Side-chain substitutions in a minibinder against a HEPN domain-containing protein

A binder for this site must cover a largely helical surface on which nonpolar side chains lie among charged and hydrogen-bonding ones, burying the former without leaving the latter unsatisfied. The target is a HEPN domain-containing protein from Alphaproteobacteria, and the binder is a 72-residue miniprotein. All structures and binding changes described here are computational predictions, not observations.

Target sequence: MNTGPSTYPGELATPDQVRRLADEYRKAAHHLLGLGRKGEPLSRAPFRFAAIHAVELYLNAFLLQQGQDAALVRGLQHNLAARTDLALQKGLVLRQRTVAHLHSMATNREYLVMRYGPETTATASQVNRLSATLDEVAAKVTTAILVTN

Starting binder sequence: MKKYKSSGFKTAKELSEQIELYVDSLKNHLSMRSDILTNFKQGFYSWVIDMMEFAGELDLAKEAEAYKKSLQ

Here is the predicted structure of the unmutated complex.
Amino acid sequence: MNTGPSTYPGELATPDQVRRLADEYRKAAHHLLGLGRKGEPLSRAPFRFAAIHAVELYLNAFLLQQGQDAALVRGLQHNLAARTDLALQKGLVLRQRTVAHLHSMATNREYLVMRYGPETTATASQVNRLSATLDEVAAKVTTAILVTN
Amino acid sequence: MKKYKSSGFKTAKELSEQIELYVDSLKNHLSMRSDILTNFKQGFYSWVIDMMEFAGELDLAKEAEAYKKSLQ
């Protein structure tokens, strides 16, 4: 029986548990991408949420694997640029295009995709870039965690 | 630009219906566990509510928050 509400969800989560949750969100993102409709930008918002959230979870898993305190990782909240920079500092290897994309999303608040209106999230190039970033981060973090274990 | 500051949703009911549609699709096609689906719903509500607040759609954000809380 649950002893009460936790103030820090995931505080006890291992790097592999967080990575597996990221995997679930990545699978959801790929499915939701297929439900997106051309000319209907709002139909792609669920894909964008799932993909960005998966990226954050993968980076969290990597940081925990590198010994970062869970409270510090949680304190980054949705600062994707800071999270990425810390992961790079801890040895995660990402392509320069992927790093630039992660920073661009944080700077332009693209994880708040509706800030610029739904029409700015509909282009095939924006969707393709996010998918590529997600899949690279997933692969690199998965390798880092499974090889160490 | 301020003309880009919109959540894209006209009512919280519209958001709720879209969330349930996507969750049903994930459940049926990916056999996702119910705890992950609940986590997804709560996260997506929070994400859209942040957009609504950022866009100044405060009444809409309040309505959406009520739907999110009904999940608990």
């Amino acid at each position: 029986m649950n002893t009460g509400p936790s103030t820090y969800p995931g505080e006890l989560a291992t790097p592999d548990q967080v990575r597996r949750l990221a995997d679930e969100y990545r699978k959801a993102a790929h499915h939701l991408l297929g439900l997106g409709r051309k000319g209907e930008p709002l139909s792609r918002a669920p894909f964008r949420f799932a993909a960005i959230h998966a990226v954050e979870l993968y980076l969290n898993a990597f940081l925990l694997q590198q010994g970062q305190d869970a409270a510090l990782v949680r304190g980054l909240q949705h600062n994707l640029a800071a999270r990425t920079d810390l992961a790079l500092q801890k040895g995660l290897v990402l392509r320069q295009r992927t790093v630039a994309h992660l920073h661009s999303m944080a700077t332009n608040r693209e994880y708040l995709v509706m800030r610029y209106g739904p029409e700015t999230t509909a282009t095939a190039s924006q969707v393709n870039r996010l998918s590529a970033t997600l899949d690279e981060v997933a692969a690199k973090v998965t390798t880092a965690i499974l090889v160490t274990n | 630009m301020k003309k880009y500051k919109s959540s894209g949703f006209k009512t919280a009911k519209e958001l709720s219906e879209q969330i349930e549609l996507y969750v049903d699709s994930l459940k049926n096609h990916l056999s996702m566990r119910s705890d992950i689906l609940t986590n997804f719903k709560q996260g997506f509500y929070s994400w859209v509510i942040d957009m609504m607040e950022f866009a100044g759609e405060l009444d809409l954000a309040k309505e959406a928050e009520a739907y999110k809380k009904s999940l608990q």

Each variant is made from, and compared with, the best design so far, called the template. Substitutions are always in the binder.

The first variant is Leu30Pro/Phe44Met/Trp47Asp. Leu30, in the first helix, rests on target Lys27 and His31. In the second helix, Phe44 covers target Ala45, Pro46 and Phe49, and Trp47 meets target Ala45, Arg48, Phe49 and Tyr111. The modeled complex suggests much looser binding, with no reliable placement of the binder. Proline may distort the helix, and aspartate brings charge to a largely nonpolar patch.

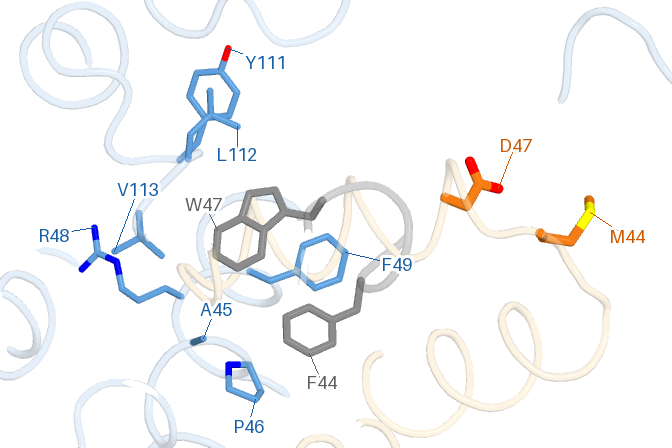
Trp47Asp and Phe44Met on the template pose near target Ala45, Pro46 and Phe49, with old side chains gray, new ones orange and target residues blue. Dashes in these pictures mark polar contacts in a single prediction; the description keeps to bonds found in a majority of the models.

In Tyr22Trp/Leu30Phe/Phe44Met, the last two positions change along with Tyr22, which lies in the first helix against target Leu32, Leu35 and Pro46. Of template and variant, the better predicted binder is the template. The binder shifts, Trp22 retains only Pro46, and Leu26 loses target His31. Met44 keeps its partners, while Phe30 adds target Ala28 and Met51 reaches target Pro118. The lost leucine contacts may outweigh these gains.

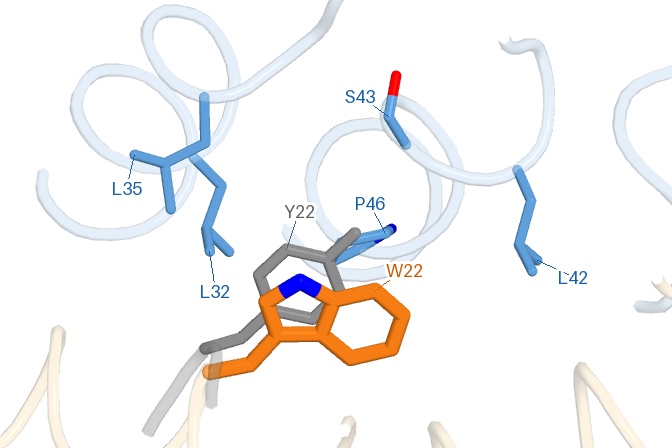
Tyr22Trp with target Leu32, Leu35 and Pro46.

Lys3Leu/Ile36Phe/Phe40Trp alters a loop lysine without a stable contact and two second-helix residues. Ile36 touches target Glu24, while Phe40 lies on target Leu32 and Phe49 and hydrogen-bonds through its backbone to target Tyr25. The combination is predicted to improve binding and becomes the template. In a shifted pose, Phe36 spans target Leu21, Glu24, Tyr25 and Ala28, and Trp40 loses the hydrogen bond but covers target Tyr25, Leu32, Pro46 and Phe49. Met32 gains target Lys27, and Leu3 stays free. The larger rings probably bury more surface, though neither is tested alone.

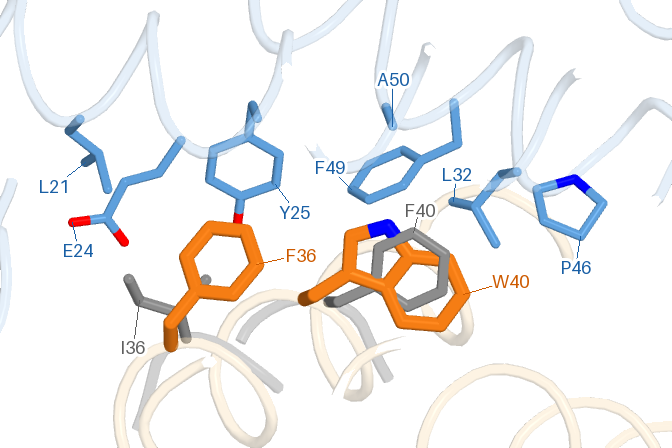
Phe40Trp and Ile36Phe with target Leu21, Tyr25, Leu32 and Phe49.

Leu3Val/Phe44Leu changes that free loop residue and the ring over target Ala45, Pro46 and Phe49. With these substitutions, the target is predicted to be engaged far worse than by the template, and no credible complex emerges. Position 44 is the likelier cause, since leucine lacks a flat face to lay against proline and phenylalanine.

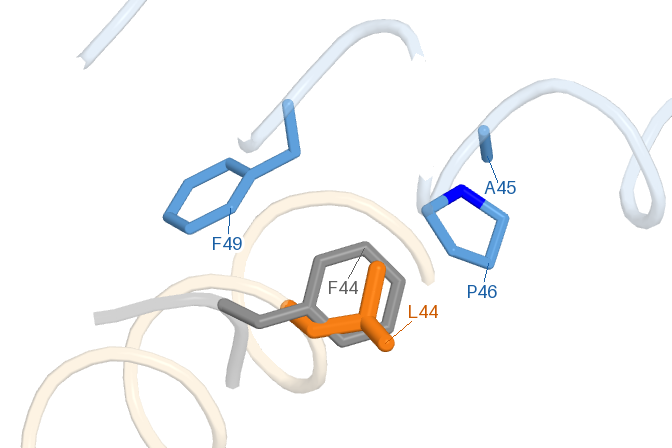
Phe44Leu with target Ala45, Pro46 and Phe49.

Leu26Tyr/Phe54Trp enlarges Leu26, seated in the first helix against target Ala28, His31 and Leu32, and Phe54, a second-helix residue with no persistent contact. In short, much worse binding is expected. The binder's position becomes uncertain, perhaps because tyrosine does not fit the space leucine fills.

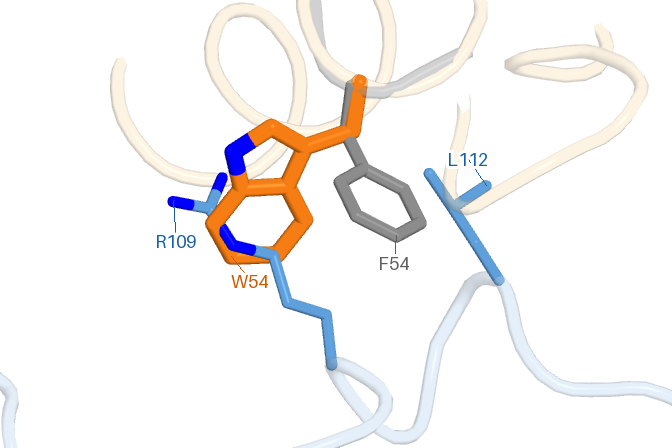
Phe54Trp on the template pose near target Arg109 and Leu112.

In Lys2Ile/Asp35Asn, the loop residue Lys2 only grazes target Met114 and Tyr116, as the second-helix Asp35 does target Gly4. This variant roughly matches the template in predicted binding and is not retained. The pose shifts, Ile2 brushes target Glu119, and Asn35 has no lasting partner. Both original charges appear dispensable.

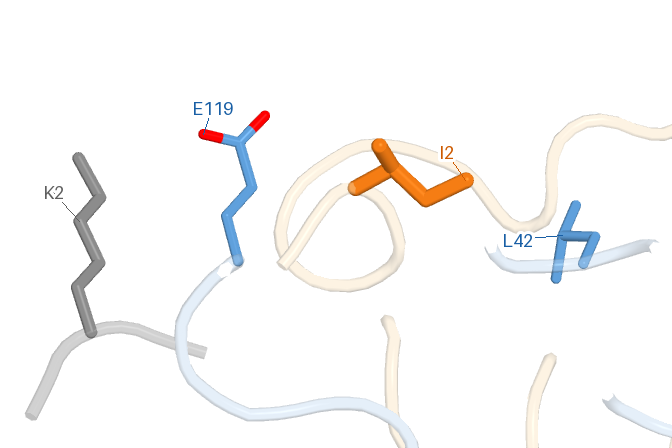
Lys2Ile with target Leu42 and Glu119, the template overlaid on the new pose.

Leu3Phe/Ser7Gly affects the N-terminal loop, where Leu3 is free and Ser7 skims target Leu42. The modeled complex suggests essentially unchanged binding, so the template stays. As the binder shifts, Phe3 settles on Leu42, Gly7 makes no stable contact, and Met51 gains target Tyr116. Contacts added from a presumably flexible loop may be worth little.

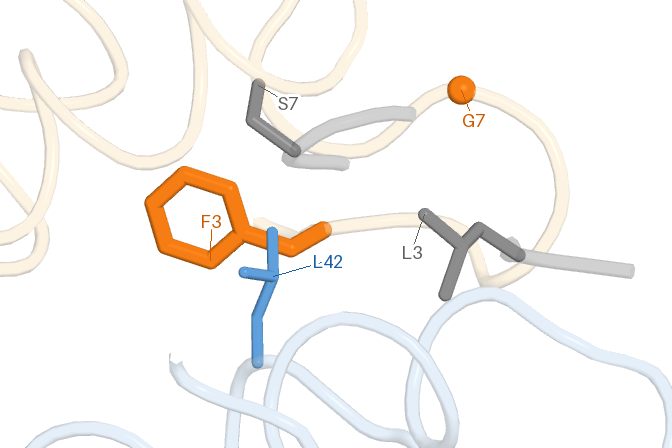
Leu3Phe and Ser7Gly with target Leu42, the template overlaid on the new pose.

Met1Phe/Phe44Gly replaces the terminal methionine, marginally in contact with target Arg115, and the ring covering target Ala45, Pro46 and Phe49. Of the two designs, the template is by far the better predicted binder. The variant finds no dependable pose, plausibly because glycine uncovers that patch and destabilizes the helix.

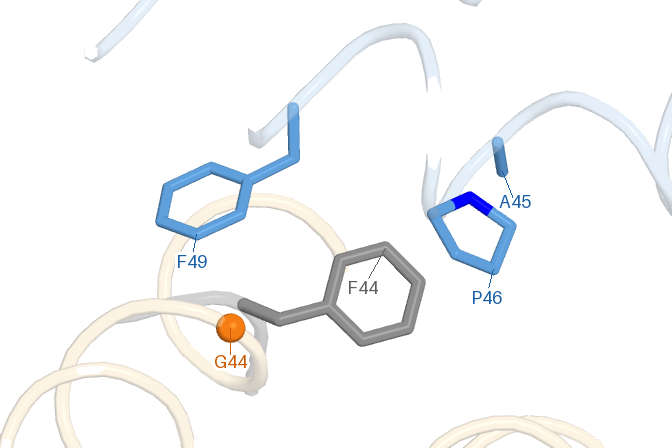
Phe44Gly on the template pose near target Ala45, Pro46 and Phe49.

Tyr22Asp/Leu26Phe changes the first-helix neighbors that share target Leu32, with Tyr22 also on target Leu35 and Pro46, and Leu26 on target Ala28 and His31. The pair is predicted to weaken binding sharply, leaving the complex undefined. A carboxylate among leucines and a crowded ring at position 26 could each be responsible.

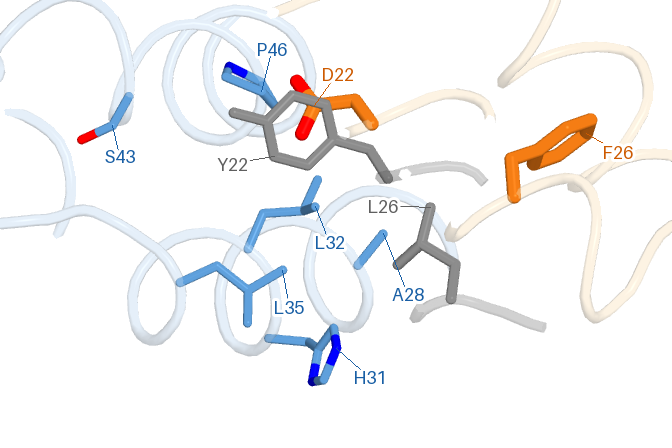
Tyr22Asp and Leu26Phe on the template pose near target His31, Leu32 and Leu35.

Tyr22Val/Phe36Leu/Phe44Glu replaces the rings that respectively cover target Leu32 and Leu35, target Leu21 and Tyr25, and target Pro46 and Phe49. With these in place, computed engagement is far poorer than the template's, and no trustworthy pose results. Smaller side chains probably leave gaps, and glutamate would be costly to bury.

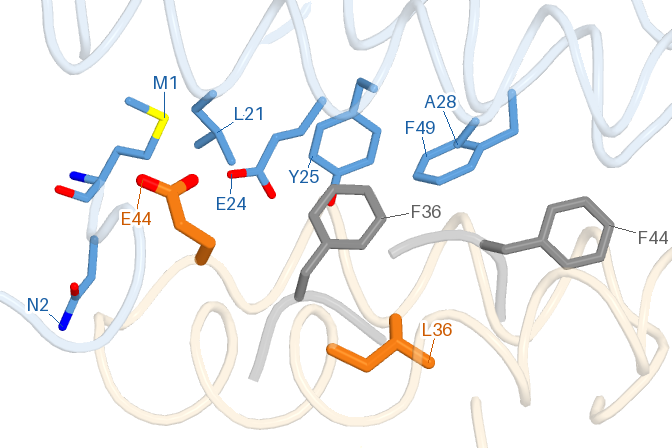
Phe36Leu and Phe44Glu on the template pose near target Leu21, Tyr25 and Phe49.

Trp47Arg/Phe54Asn exchanges Trp47, now on target Ala45, Arg48 and Phe49, and the unengaged Phe54. The forecast, briefly, is much worse binding. The binder moves, Arg47 keeps only Phe49, and Asn54 grazes target Arg109. Arginine probably cannot replace the broad indole surface and may be repelled by target Arg48.

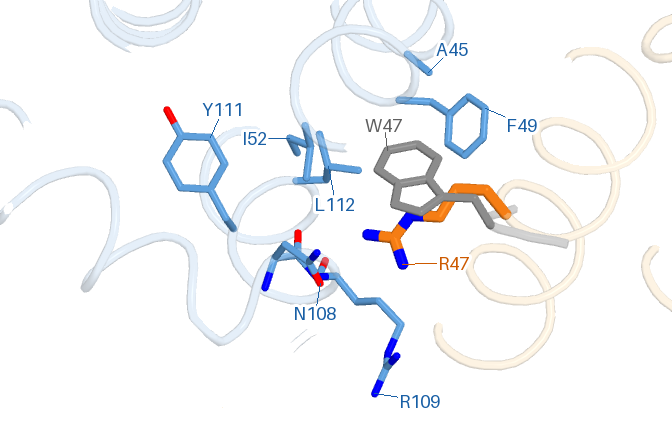
Trp47Arg with target Ala45, Phe49 and Leu112.

Lys2Arg/Asp35Glu/Phe44Leu combines charge-preserving changes at two residues that hardly reach the target with replacement of the ring on target Ala45, Pro46 and Phe49. This variant falls far below the template in predicted binding and cannot be placed reliably. Leu44 has now given this result with different companions, which strengthens the case against it.

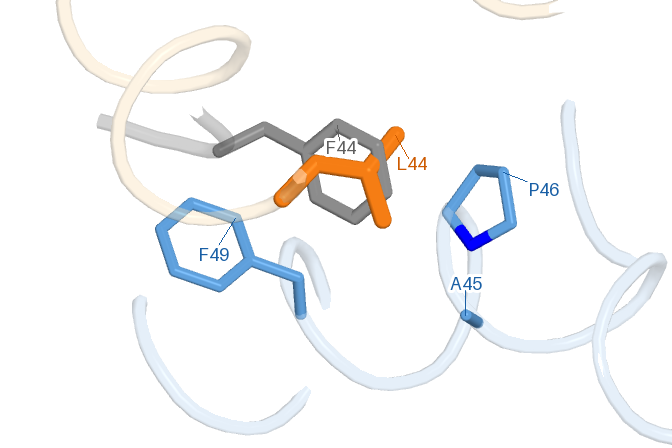
Phe44Leu beside target Ala45, Pro46 and Phe49.

Gln42Lys/Phe44Tyr changes a second-helix glutamine with no regular target partner and adds a hydroxyl to the same ring. The modeled complex suggests tighter binding, and the variant becomes the template. Tyr44 keeps target Ala45, Pro46 and Phe49, while Lys42 remains unengaged. Retaining the ring probably preserves the fit, but the contacts do not explain the gain.

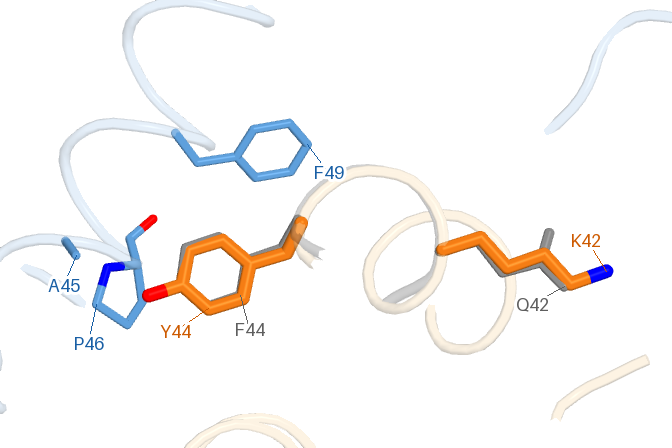
Phe44Tyr and Gln42Lys with target Ala45, Pro46 and Phe49.

In Lys5Glu/Leu26Met/Arg33Val, Lys5 is a free loop residue, Leu26 sits against target Ala28, His31 and Leu32, and Arg33, between the helices, brushes target Thr3 and Gly4. Of the two designs, the prediction strongly favors the template, and the variant has no settled pose. Methionine may lack the branched shape that suits position 26, although both other substitutions also remove positive charge.

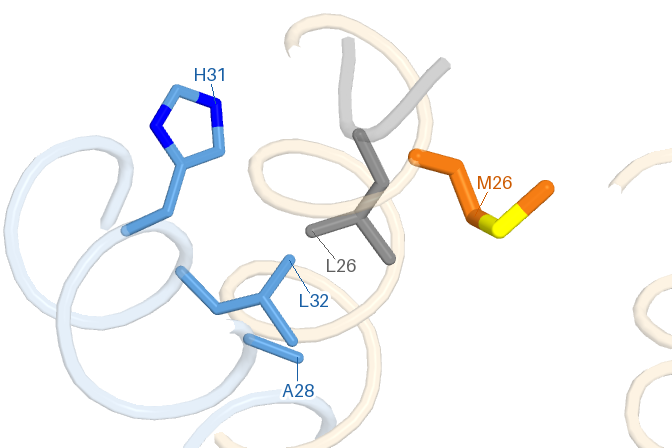
Leu26Met on the template pose near target Ala28, His31 and Leu32.

Met1Gln/Val23Gly replaces Met1, which now lies against target Pro118, and Val23, a first-helix residue without a stable target contact. The pair is predicted to improve binding and is carried forward. Neither new residue engages the target, but Arg33 forms a salt bridge with target Glu24, while Trp40 loses target Pro46. Any benefit seems indirect, perhaps through a small adjustment that allows the ion pair.

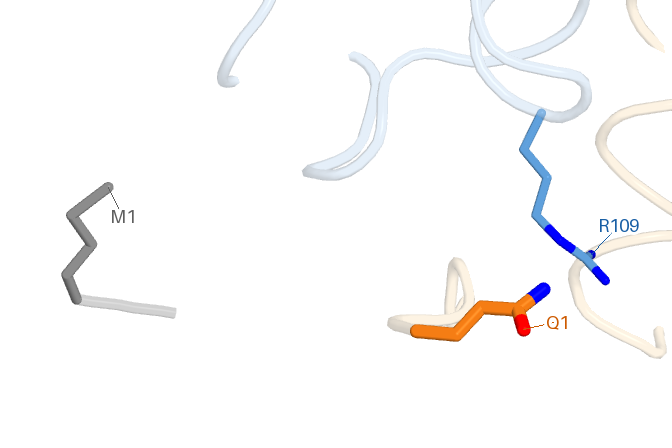
Met1Gln with target Arg109, the previous template overlaid on the new pose.

Leu26Phe/Phe36Arg alters the leucine on target Ala28, His31 and Leu32 and the ring across target Leu21, Glu24, Tyr25 and Ala28. With both in place, the target is expected to be held far less well than by the template, and the binding mode is unresolved. Arginine could in principle pair with Glu24, but lost ring coverage or crowding at position 26 may dominate.

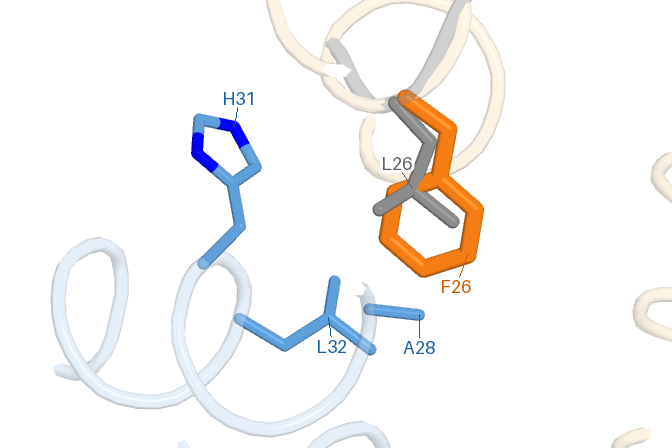
Leu26Phe on the template pose near target Ala28, His31 and Leu32.

Met32Ile/Arg33Leu/Phe54Arg changes the connecting loop, where Met32 touches target Lys27 and Ala28 and Arg33 pairs with target Glu24, together with Phe54, now against target Arg109. In brief, far worse binding is likely by computation, with no convincing pose. Leucine cannot form the salt bridge, and Arg54 would bring like charges together.

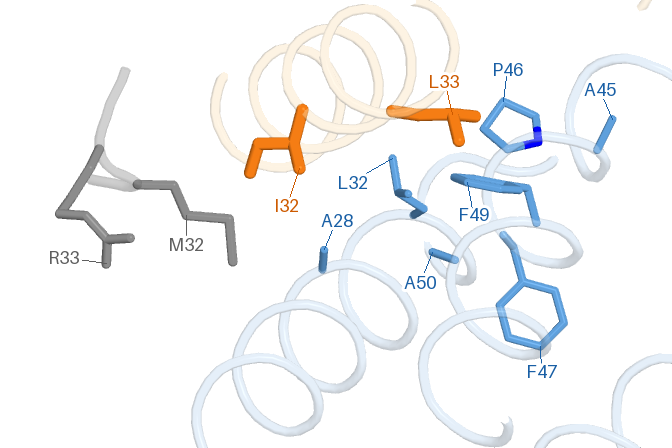
Met32Ile and Arg33Leu on the template pose near target Ala28, Leu32 and Phe49.

The best design overall carries Met1Gln/Lys3Leu/Val23Gly/Ile36Phe/Phe40Trp/Gln42Lys/Phe44Tyr. It has a confidently modeled interface and is predicted to bind far better than the starting design.

Final binder sequence: QKLYKSSGFKTAKELSEQIELYGDSLKNHLSMRSDFLTNWKKGYYSWVIDMMEFAGELDLAKEAEAYKKSLQ

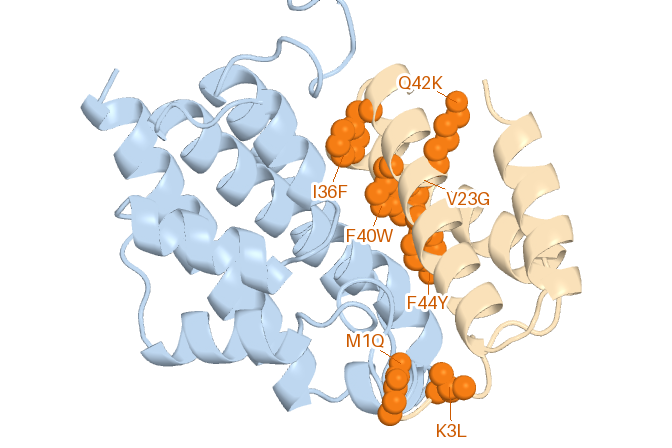
The final complex, with the target pale blue, the binder pale orange and side chains that differ from the start as orange spheres.

The predictions favor an aromatic stripe along the binder's second helix: Phe36 over target Leu21 and Tyr25, Trp40 over target Tyr25, Leu32 and Phe49, Tyr44 over target Ala45, Pro46 and Phe49, and Trp47 over target Ala45, Phe49 and Leu112. On the first helix they favor Tyr22 against target Leu32, Leu35 and Pro46, and leucines at 26 and 30 beside target His31. Polar contacts complete the modeled interface, with Arg33 pairing with target Glu24, Ser25 hydrogen-bonding to target His31, and Gln18 and Tyr22 to the backbone of target Leu42 and Ser43, respectively.

They disfavor charged or smaller side chains in place of these rings, a non-aromatic residue at 44, and tyrosine, phenylalanine or methionine at 26, whereas positions 2, 3, 7 and 35 appear more permissive. Because every variant combines substitutions, these preferences are inferences, best supported at positions 26 and 44.